# Shaping a minibinder for a Cyclobacteriaceae thioesterase

The target is a 4-hydroxybenzoyl-CoA thioesterase family protein from a Cyclobacteriaceae bacterium, possibly a single domain of it. The site is its active-site region, where a β-strand runs beside a helix and neighboring loops.

Target sequence: MEGFNFKIPIQFRYSDFDMLGHLNSAQYMTLIELGRLSYFKATDWNLKDISNVVASFKIDYLEEIIPYTEVEVHVRVSKLGNKSFRMEYLMASPNEQVLFAKAESTQVCILRKDNSSILIPHDVRKSIASFEEI

The binder has 91 residues and meets the site mainly through its second strand and second helix.

Starting sequence: SDDDDDELREEIEELIELIEEFNEENEDVLITVSFKDADGNPLPDDSDVSEYYRVSIEITGSNGSETLIKFLLKLLQPQLKKALKKILKKR

Folding the sequences together gives this model.
């Protein structure tokens, strides 16, 4: 996927689908969350006192996902603010010929202790900026 | 067909009403639904449902949490699934 340099494969459970065999609409968010957490691990977001929260979320549903569909979640950071950053997500087939969903979120850095917003930590900002070349 | 479009129109109306009721009761969190054509272009407000090819849901709020966002998507799922089934089958 153009502009995306990080992806994970998705392993579905049967409980992820409804009785008609379609992926539950809320489950898309859970899979995107897995992609986001994997992205943080790959870019050295490993700080015990610092986390981030979702301030906004948008999803475009493009194609239905049925059982045995192979899906990968592509993840990138498209913008680094002072305390916040924009993430973009694609749910796509492994050959990248089918796009099932597009999503974006705004994440805000917080202290775990009291949920107060803080600046993006320097090391995290540097790692993400280097990985995304922004 | 005209009958499929009438059913879709009703299902979208129900989805919008559910969203509007939630938004009226919740000042801190906003749910927005929008529809686009096959190319992803925005559609005018008075567009017919026959032109709907994509559905977009946006959730914003000063105190929105990931858990709350997933819960809201789950609450919308029955109506959203009905609309998505008809819209996405056009592809």
């Amino acid at each position: 996927m153009e502009g995306f340099n990080f992806k994970i494969p998705i392993q579905f459970r049967y409980s992820d689908f409804d009785m008609l065999g379609h992926l539950n609409s809320a489950q898309y968010m859970t899979l995107i969350e897995l992609g986001r957490l994997s992205y943080f691990k790959a870019t050295d977001w490993n700080l015990k006192d610092i986390s981030n929260v979702v301030a906004s979320f948008k999803i475009d549903y493009l194609e239905e996902i049925i059982p045995y569909t192979e899906v990968e979640v592509h993840v990138r950071v498209s913008k680094l603010g002072n305390k916040s950053f924009r993430m973009e997500y694609l749910m796509a087939s492994p050959n990248e010929q089918v796009l099932f969903a597009k999503a974006e979120s705004t994440q805000v850095c917080i202290l775990r202790k009291d949920n107060s917003s803080i600046l993006i930590p320097h090391d995290v900002r540097k790692s993400i900026a280097s990985f995304e070349e922004i | 067909s005209d009958d499929d479009d009438d059913e879709l129109r009703e299902e979208i109306e129900e989805l919008i009403e559910l969203i509007e009721e939630f938004n009226e009761e919740n000042e801190d969190v906003l749910i927005t639904v929008s529809f686009k054509d096959a190319d992803g272009n925005p559609l005018p407000d008075d567009s017919d449902v026959s032109e709907y090819y994509r559905v977009s849901i946006e959730i914003t709020g000063s105190n929105g949490s990931e858990t709350l966002i997933k819960f809201l998507l789950k609450l919308l799922q029955p109506q959203l699934k009905k609309a998505l089934k008809k819209i996405l089958k056009k592809r």

Every structure and outcome here comes from prediction, and none has been measured. Each design is made from and compared with the template, meaning the best design so far.

## 1. What does p.Leu88Phe do near the end of the binder's second helix?

The calculation favors it, and Phe88 enters the template. Leucine rests against target Leu62, Glu63 and Glu64, while phenylalanine also reaches target Tyr61. The larger ring probably covers this patch better, although binder Gln77 loses touch with target Ser25.

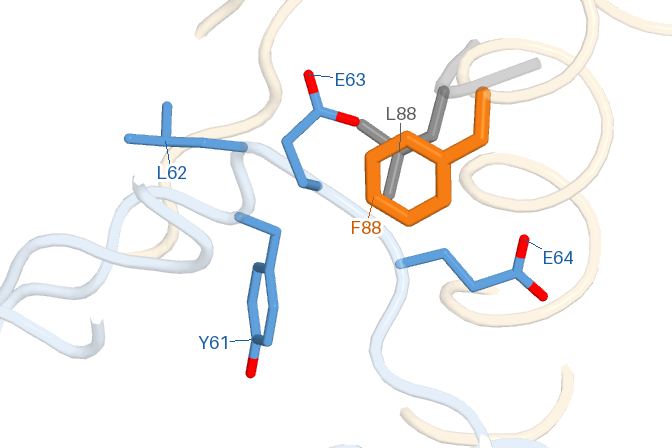
Binder p.Leu88Phe, with the old side chain gray, the new one orange, and target Tyr61, Leu62, Glu63 and Glu64 blue. Here and below, any dashes link polar atoms that lie close in one sampled model; the description keeps to bonds found in a majority of the models.

## 2. How does p.Leu73Met fare in the same helix?

It makes no appreciable difference, so the template stays. Leucine touches target Ala26 and Met29, and methionine keeps only Met29. Elsewhere, binder Lys85 gains target His22, while binder Glu66 and Phe88 lose target Met29 and Tyr61, respectively. Either greasy side chain seems acceptable.

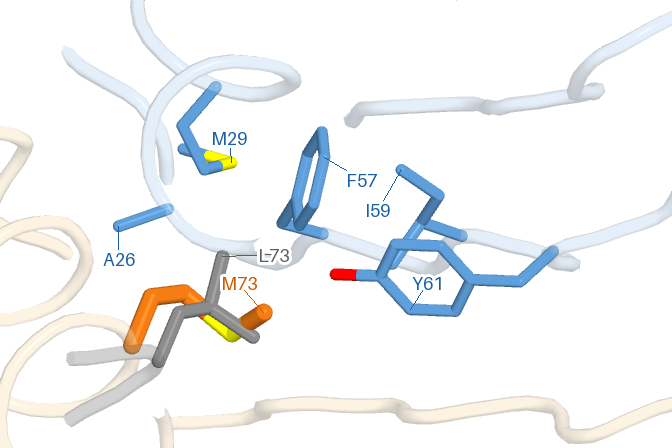
Binder p.Leu73Met near target Ala26, Met29 and Phe57.

## 3. What follows from p.Glu66Val?

The calculation is indifferent, and the mutation is dropped. Early in the helix, binder Glu66 contacts target Met29 and Val54 and forms a salt bridge with target Arg36, but lies against the like-charged target Glu33. Valine touches only Met29. Losing an attraction and a repulsion together may even out.

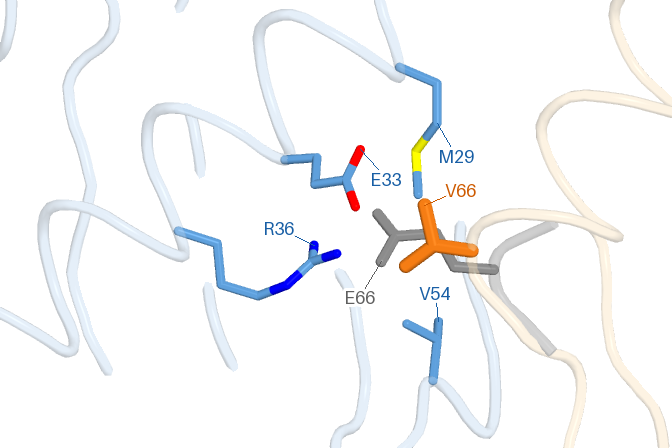
Binder p.Glu66Val with target Met29, Glu33, Arg36 and Val54.

## 4. How is p.Ile57Tyr/p.Ser65Trp received?

This design is strongly disfavored. On the binder strand, Tyr57 keeps the backbone hydrogen bond to target Ile59 and adds contact with that residue and target Tyr61. Binder loop position 65 only grazes target Val54, before and after. Binder Ile69, however, loses target Val54 and Phe57. Added bulk may unsettle the helix, though neither mutation can be blamed alone.

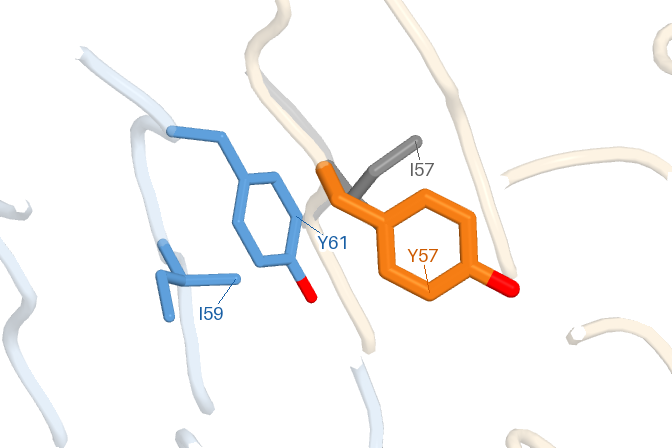
Binder p.Ile57Tyr beside target Ile59 and Tyr61.

## 5. What happens with p.Val55Lys?

The calculation disfavors it heavily. Binder Val55 joins the strand pairing through a backbone hydrogen bond with target Tyr61. With lysine, the binder cannot be placed reliably, so no new contacts explain the result. Replacing a compact, strand-loving residue with a long, charged one may undermine the pairing.

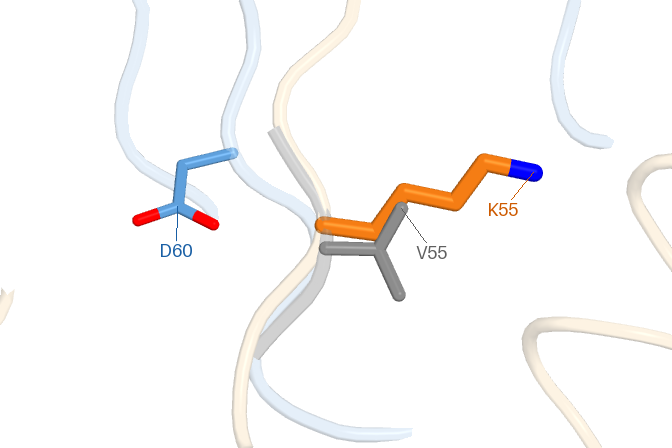
Binder p.Val55Lys near target Asp60.

## 6. Where does p.Ile57Gln lead?

It is disfavored, and isoleucine stays. Glutamine preserves the backbone bond to target Ile59 and adds a hydrogen bond to target Tyr61, while binder Lys85 gains target His22. These gains do not explain the decline. Possibly this strand position shelters a polar group from water at too high a cost.

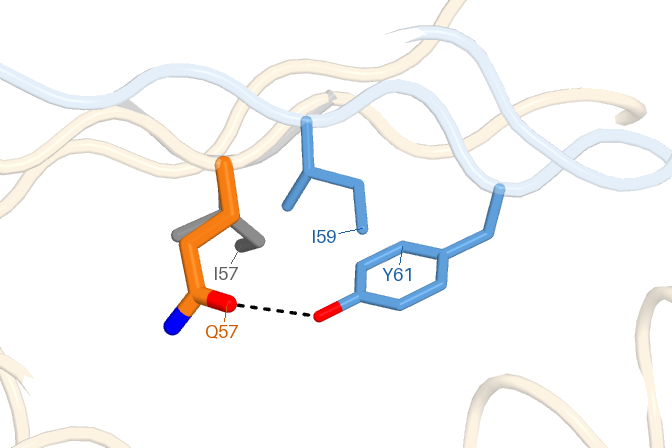
Binder p.Ile57Gln with target Ile59 and Tyr61.

## 7. What comes of p.Pro78Ala/p.Phe88Leu?

The pair is disfavored by the calculation. Binder helix position 78 has no lasting target contact as either residue. Leu88 retains target Leu62 and Glu63 but gives up Tyr61 and Glu64. Since this reverses the mutation favored in design 1, losing the ring is the likely cause, with the alanine's share unknown.

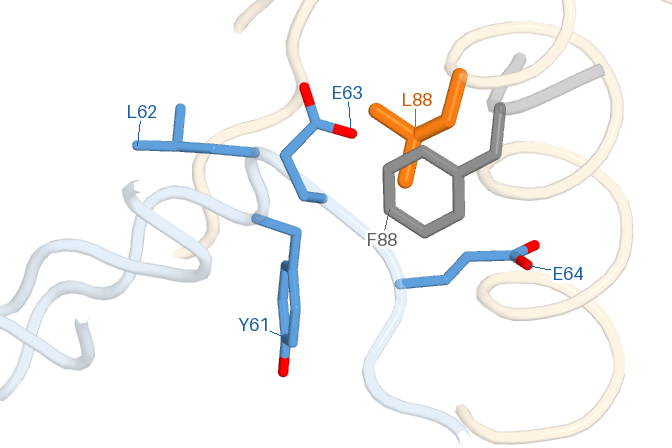
Binder p.Phe88Leu against target Tyr61 through Glu64.

## 8. How does the helix take p.Lys81Val/p.Phe88Gly?

The calculation disfavors the combination. Binder Lys81 forms a salt bridge with target Asp18, and binder Phe88 covers target Tyr61 through Glu64, but neither replacement holds any contact. Binder Gln77 also trades its hydrogen bonds with target Asn24 and Ala26 for one with Asp18. Either mutation could contribute, and glycine also tends to loosen helices.

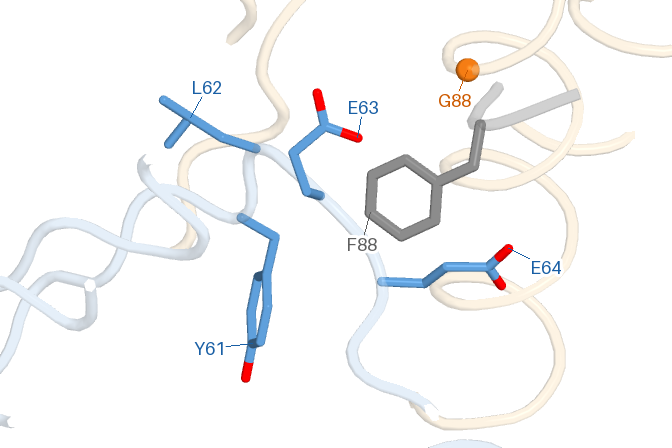
Binder p.Phe88Gly beside target Tyr61 through Glu64.

## 9. What is the effect of p.Ser56Asn?

Asparagine is disfavored. On the binder strand, Ser56 hydrogen-bonds to target Asp60. Asparagine does too, and also touches target Lys58 and bonds to the backbone of target Ile59. Farther off, binder Gln77 loses its bond to target Ala26. The local gains do not account for the outcome, though a larger side chain may fit less comfortably.

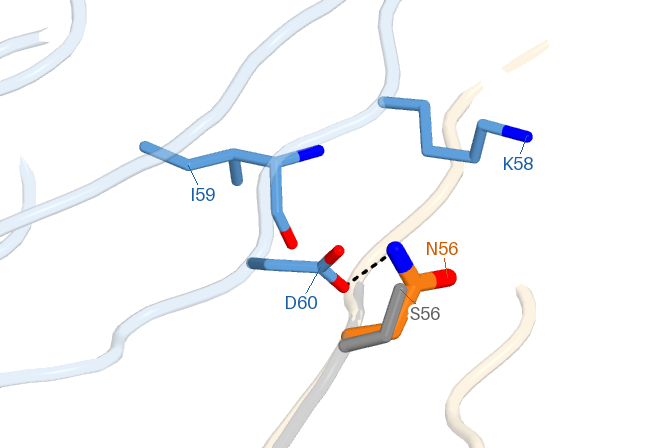
Binder p.Ser56Asn opposite target Lys58, Ile59 and Asp60.

## 10. What does p.Gln77Met change in mid-helix?

It yields a design the calculation disfavors. Binder Gln77 hydrogen-bonds to target Asn24 and the backbone of target Ala26, whereas methionine simply leans on target Ser25. Binder Leu73 also shifts from target Ala26 to Phe57. The start of the target helix seems to prefer a polar partner.

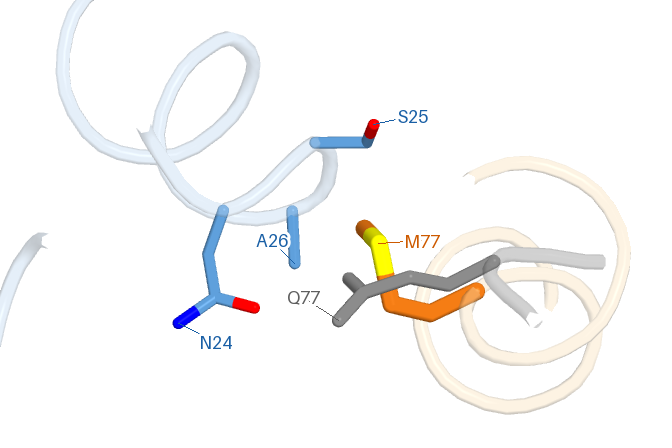
Binder p.Gln77Met by target Asn24, Ser25 and Ala26.

## 11. How does p.Ser56Lys compare with the template?

It is disfavored by a wide margin. Lysine touches target Asp60 without serine's hydrogen bond and brings a positive charge close to target Lys58. As with asparagine, binder Gln77 loses its bond to target Ala26. Repulsion on top of extra size could explain why lysine fares worse than asparagine.

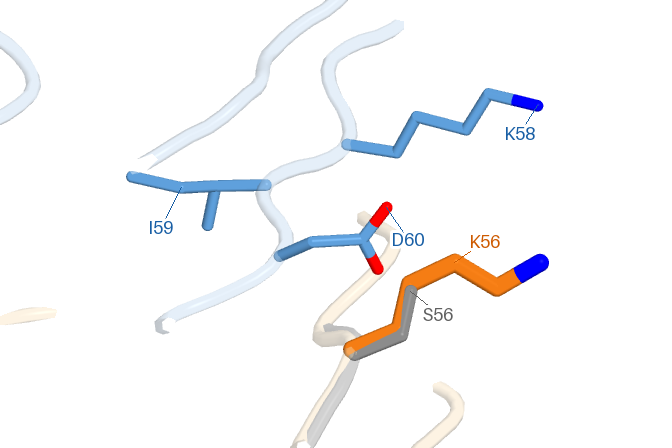
Binder p.Ser56Lys opposite target Lys58, Ile59 and Asp60.

## 12. What about the charge reversal p.Lys81Asp?

The calculation favors it, and Asp81 is carried forward. Lysine's salt bridge with target Asp18 gives way to hydrogen bonds with the backbone and side chain of target Ser25. Binder Lys85 takes over the bridge, while binder Gln77 loses its bond to target Asn24. Aspartate often suits the exposed backbone amides where a helix begins, which may be its advantage at target Ser25.

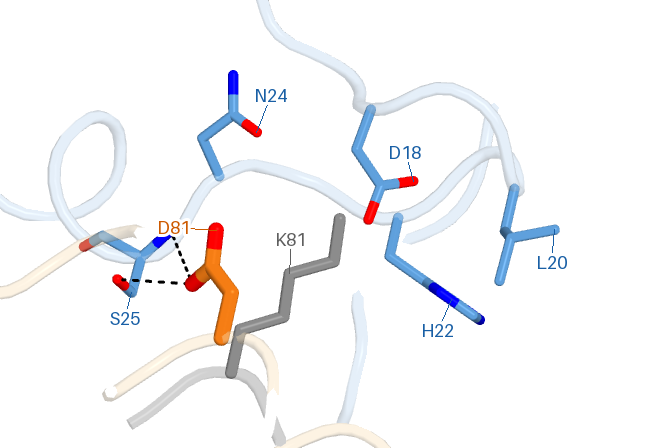
Binder p.Lys81Asp among target Asp18, Asn24 and Ser25.

## 13. What results from p.Ile57Leu/p.Glu66Thr?

The design comes out about level, leaving the template unchanged. Binder Leu57 keeps the backbone bond to target Ile59. Binder Thr66 gives up glutamate's contacts with target Met29, Glu33 and Arg36, but stays against target Val54 and hydrogen-bonds to its backbone. Both mutations may be neutral, or their effects may cancel.

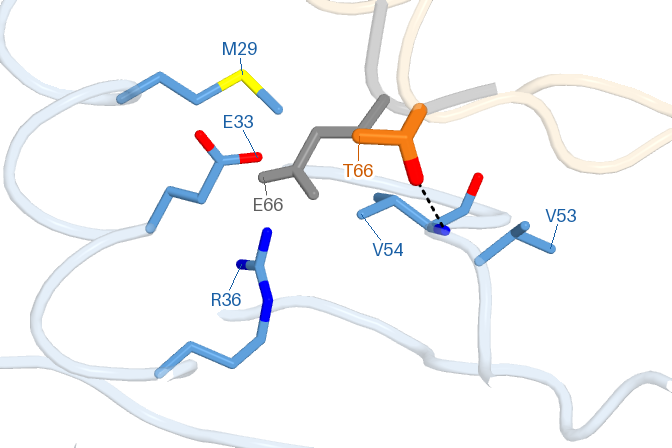
Binder p.Glu66Thr with target Met29, Glu33, Arg36 and Val54.

## 14. What does p.Arg91Gln do at the binder's C-terminus?

The calculation has no clear preference, so arginine remains. Both residues hydrogen-bond to the backbone of target Leu62, but only arginine forms a salt bridge with target Glu63. That bridge appears to add little, as is common at a mobile chain end.

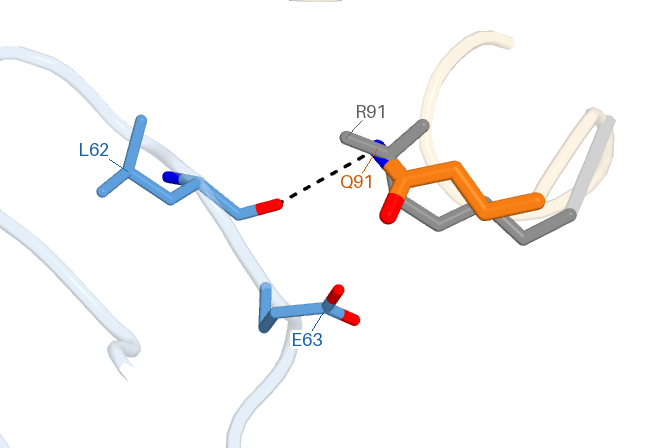
Binder p.Arg91Gln near target Leu62 and Glu63.

## 15. How does p.Gly61Ala/p.Glu66Thr turn out?

It is favored, and both mutations join the template. Binder Gly61 only brushes target Ala55, whereas Ala61 pairs with it backbone to backbone, recovering a bond seen in the starting design. Binder Thr66 again exchanges glutamate's charged contacts for a bond to the backbone of target Val54. Alanine may steady the strand's end, and design 13 hints that threonine is not enough, but neither mutation is tried alone.

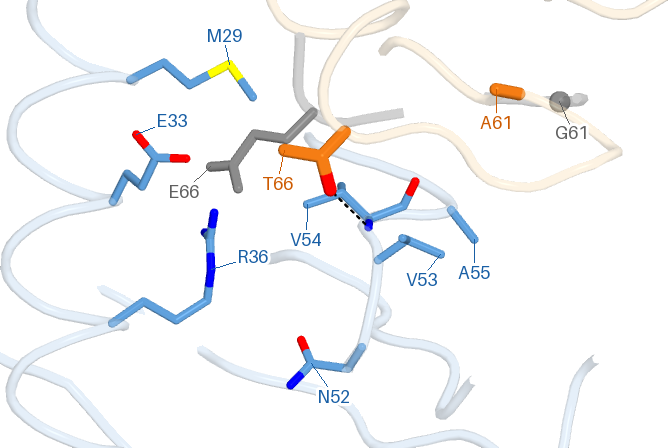
Binder p.Gly61Ala/p.Glu66Thr with target Glu33, Arg36, Val54 and Ala55.

## 16. What do the aromatic mutations p.Leu73Phe/p.Asp81Tyr bring?

Together they are disfavored, and the template stands. Binder Phe73 keeps target Met29 and exchanges Ala26 for Phe57 and Ile59. Binder Tyr81 abandons target Ser25 to touch Leu20 and hydrogen-bond with His22. Binder Ser65 and Thr66 also lose their bonds to target Val54, which pairs with binder Gly64 instead. The lost polar anchors may outweigh the new packing, but the two mutations cannot be separated.

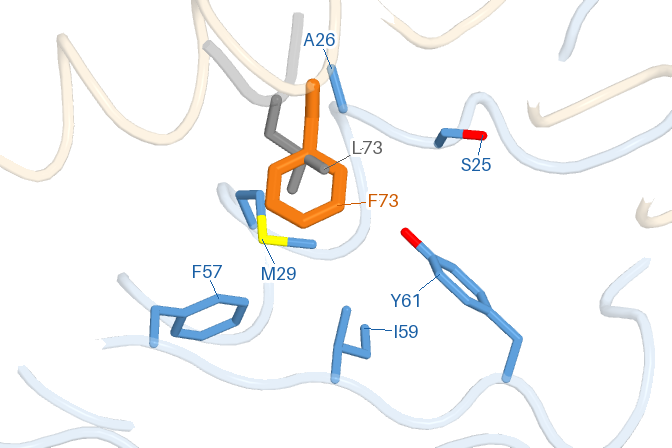
Binder p.Leu73Phe among target Ala26, Met29, Phe57 and Ile59.

## Which design comes out best?

Design 15 does, carrying p.Gly61Ala/p.Glu66Thr/p.Lys81Asp/p.Leu88Phe. The calculation strongly favors it over the start, and its interface is predicted with confidence.

Final sequence: SDDDDDELREEIEELIELIEEFNEENEDVLITVSFKDADGNPLPDDSDVSEYYRVSIEITASNGSTTLIKFLLKLLQPQLDKALKKIFKKR

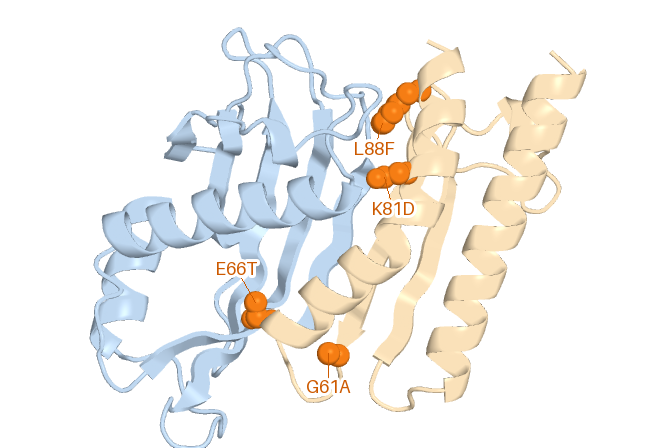
The whole complex, with the target pale blue, the binder pale orange, and side chains that differ from the start as orange spheres.

## What does this target want from a binder?

The predictions favor a binder strand, positions 55 to 61, paired through its backbone with target Tyr61 to Ala55. Along that binder strand they prefer valine over lysine at 55, a small hydrogen-bonding serine at 56, and an aliphatic residue at 57. Ala61 together with Thr66 is favored where the pairing ends.

On the binder helix, they favor a nonpolar residue at 73 against target Met29, polar Gln77 and Asp81 bonding to target Ala26 and Ser25, and an aromatic ring at 88 over the target loop around Glu63. The salt bridges from binder positions 66 and 91 seem dispensable.

The predictions argue against lysine at binder 55 or 56, a larger residue at 56, a polar one at 57, and giving up the hydrogen bonds at 77 or the ring at 88. Extra contacts alone do not ensure better predicted binding.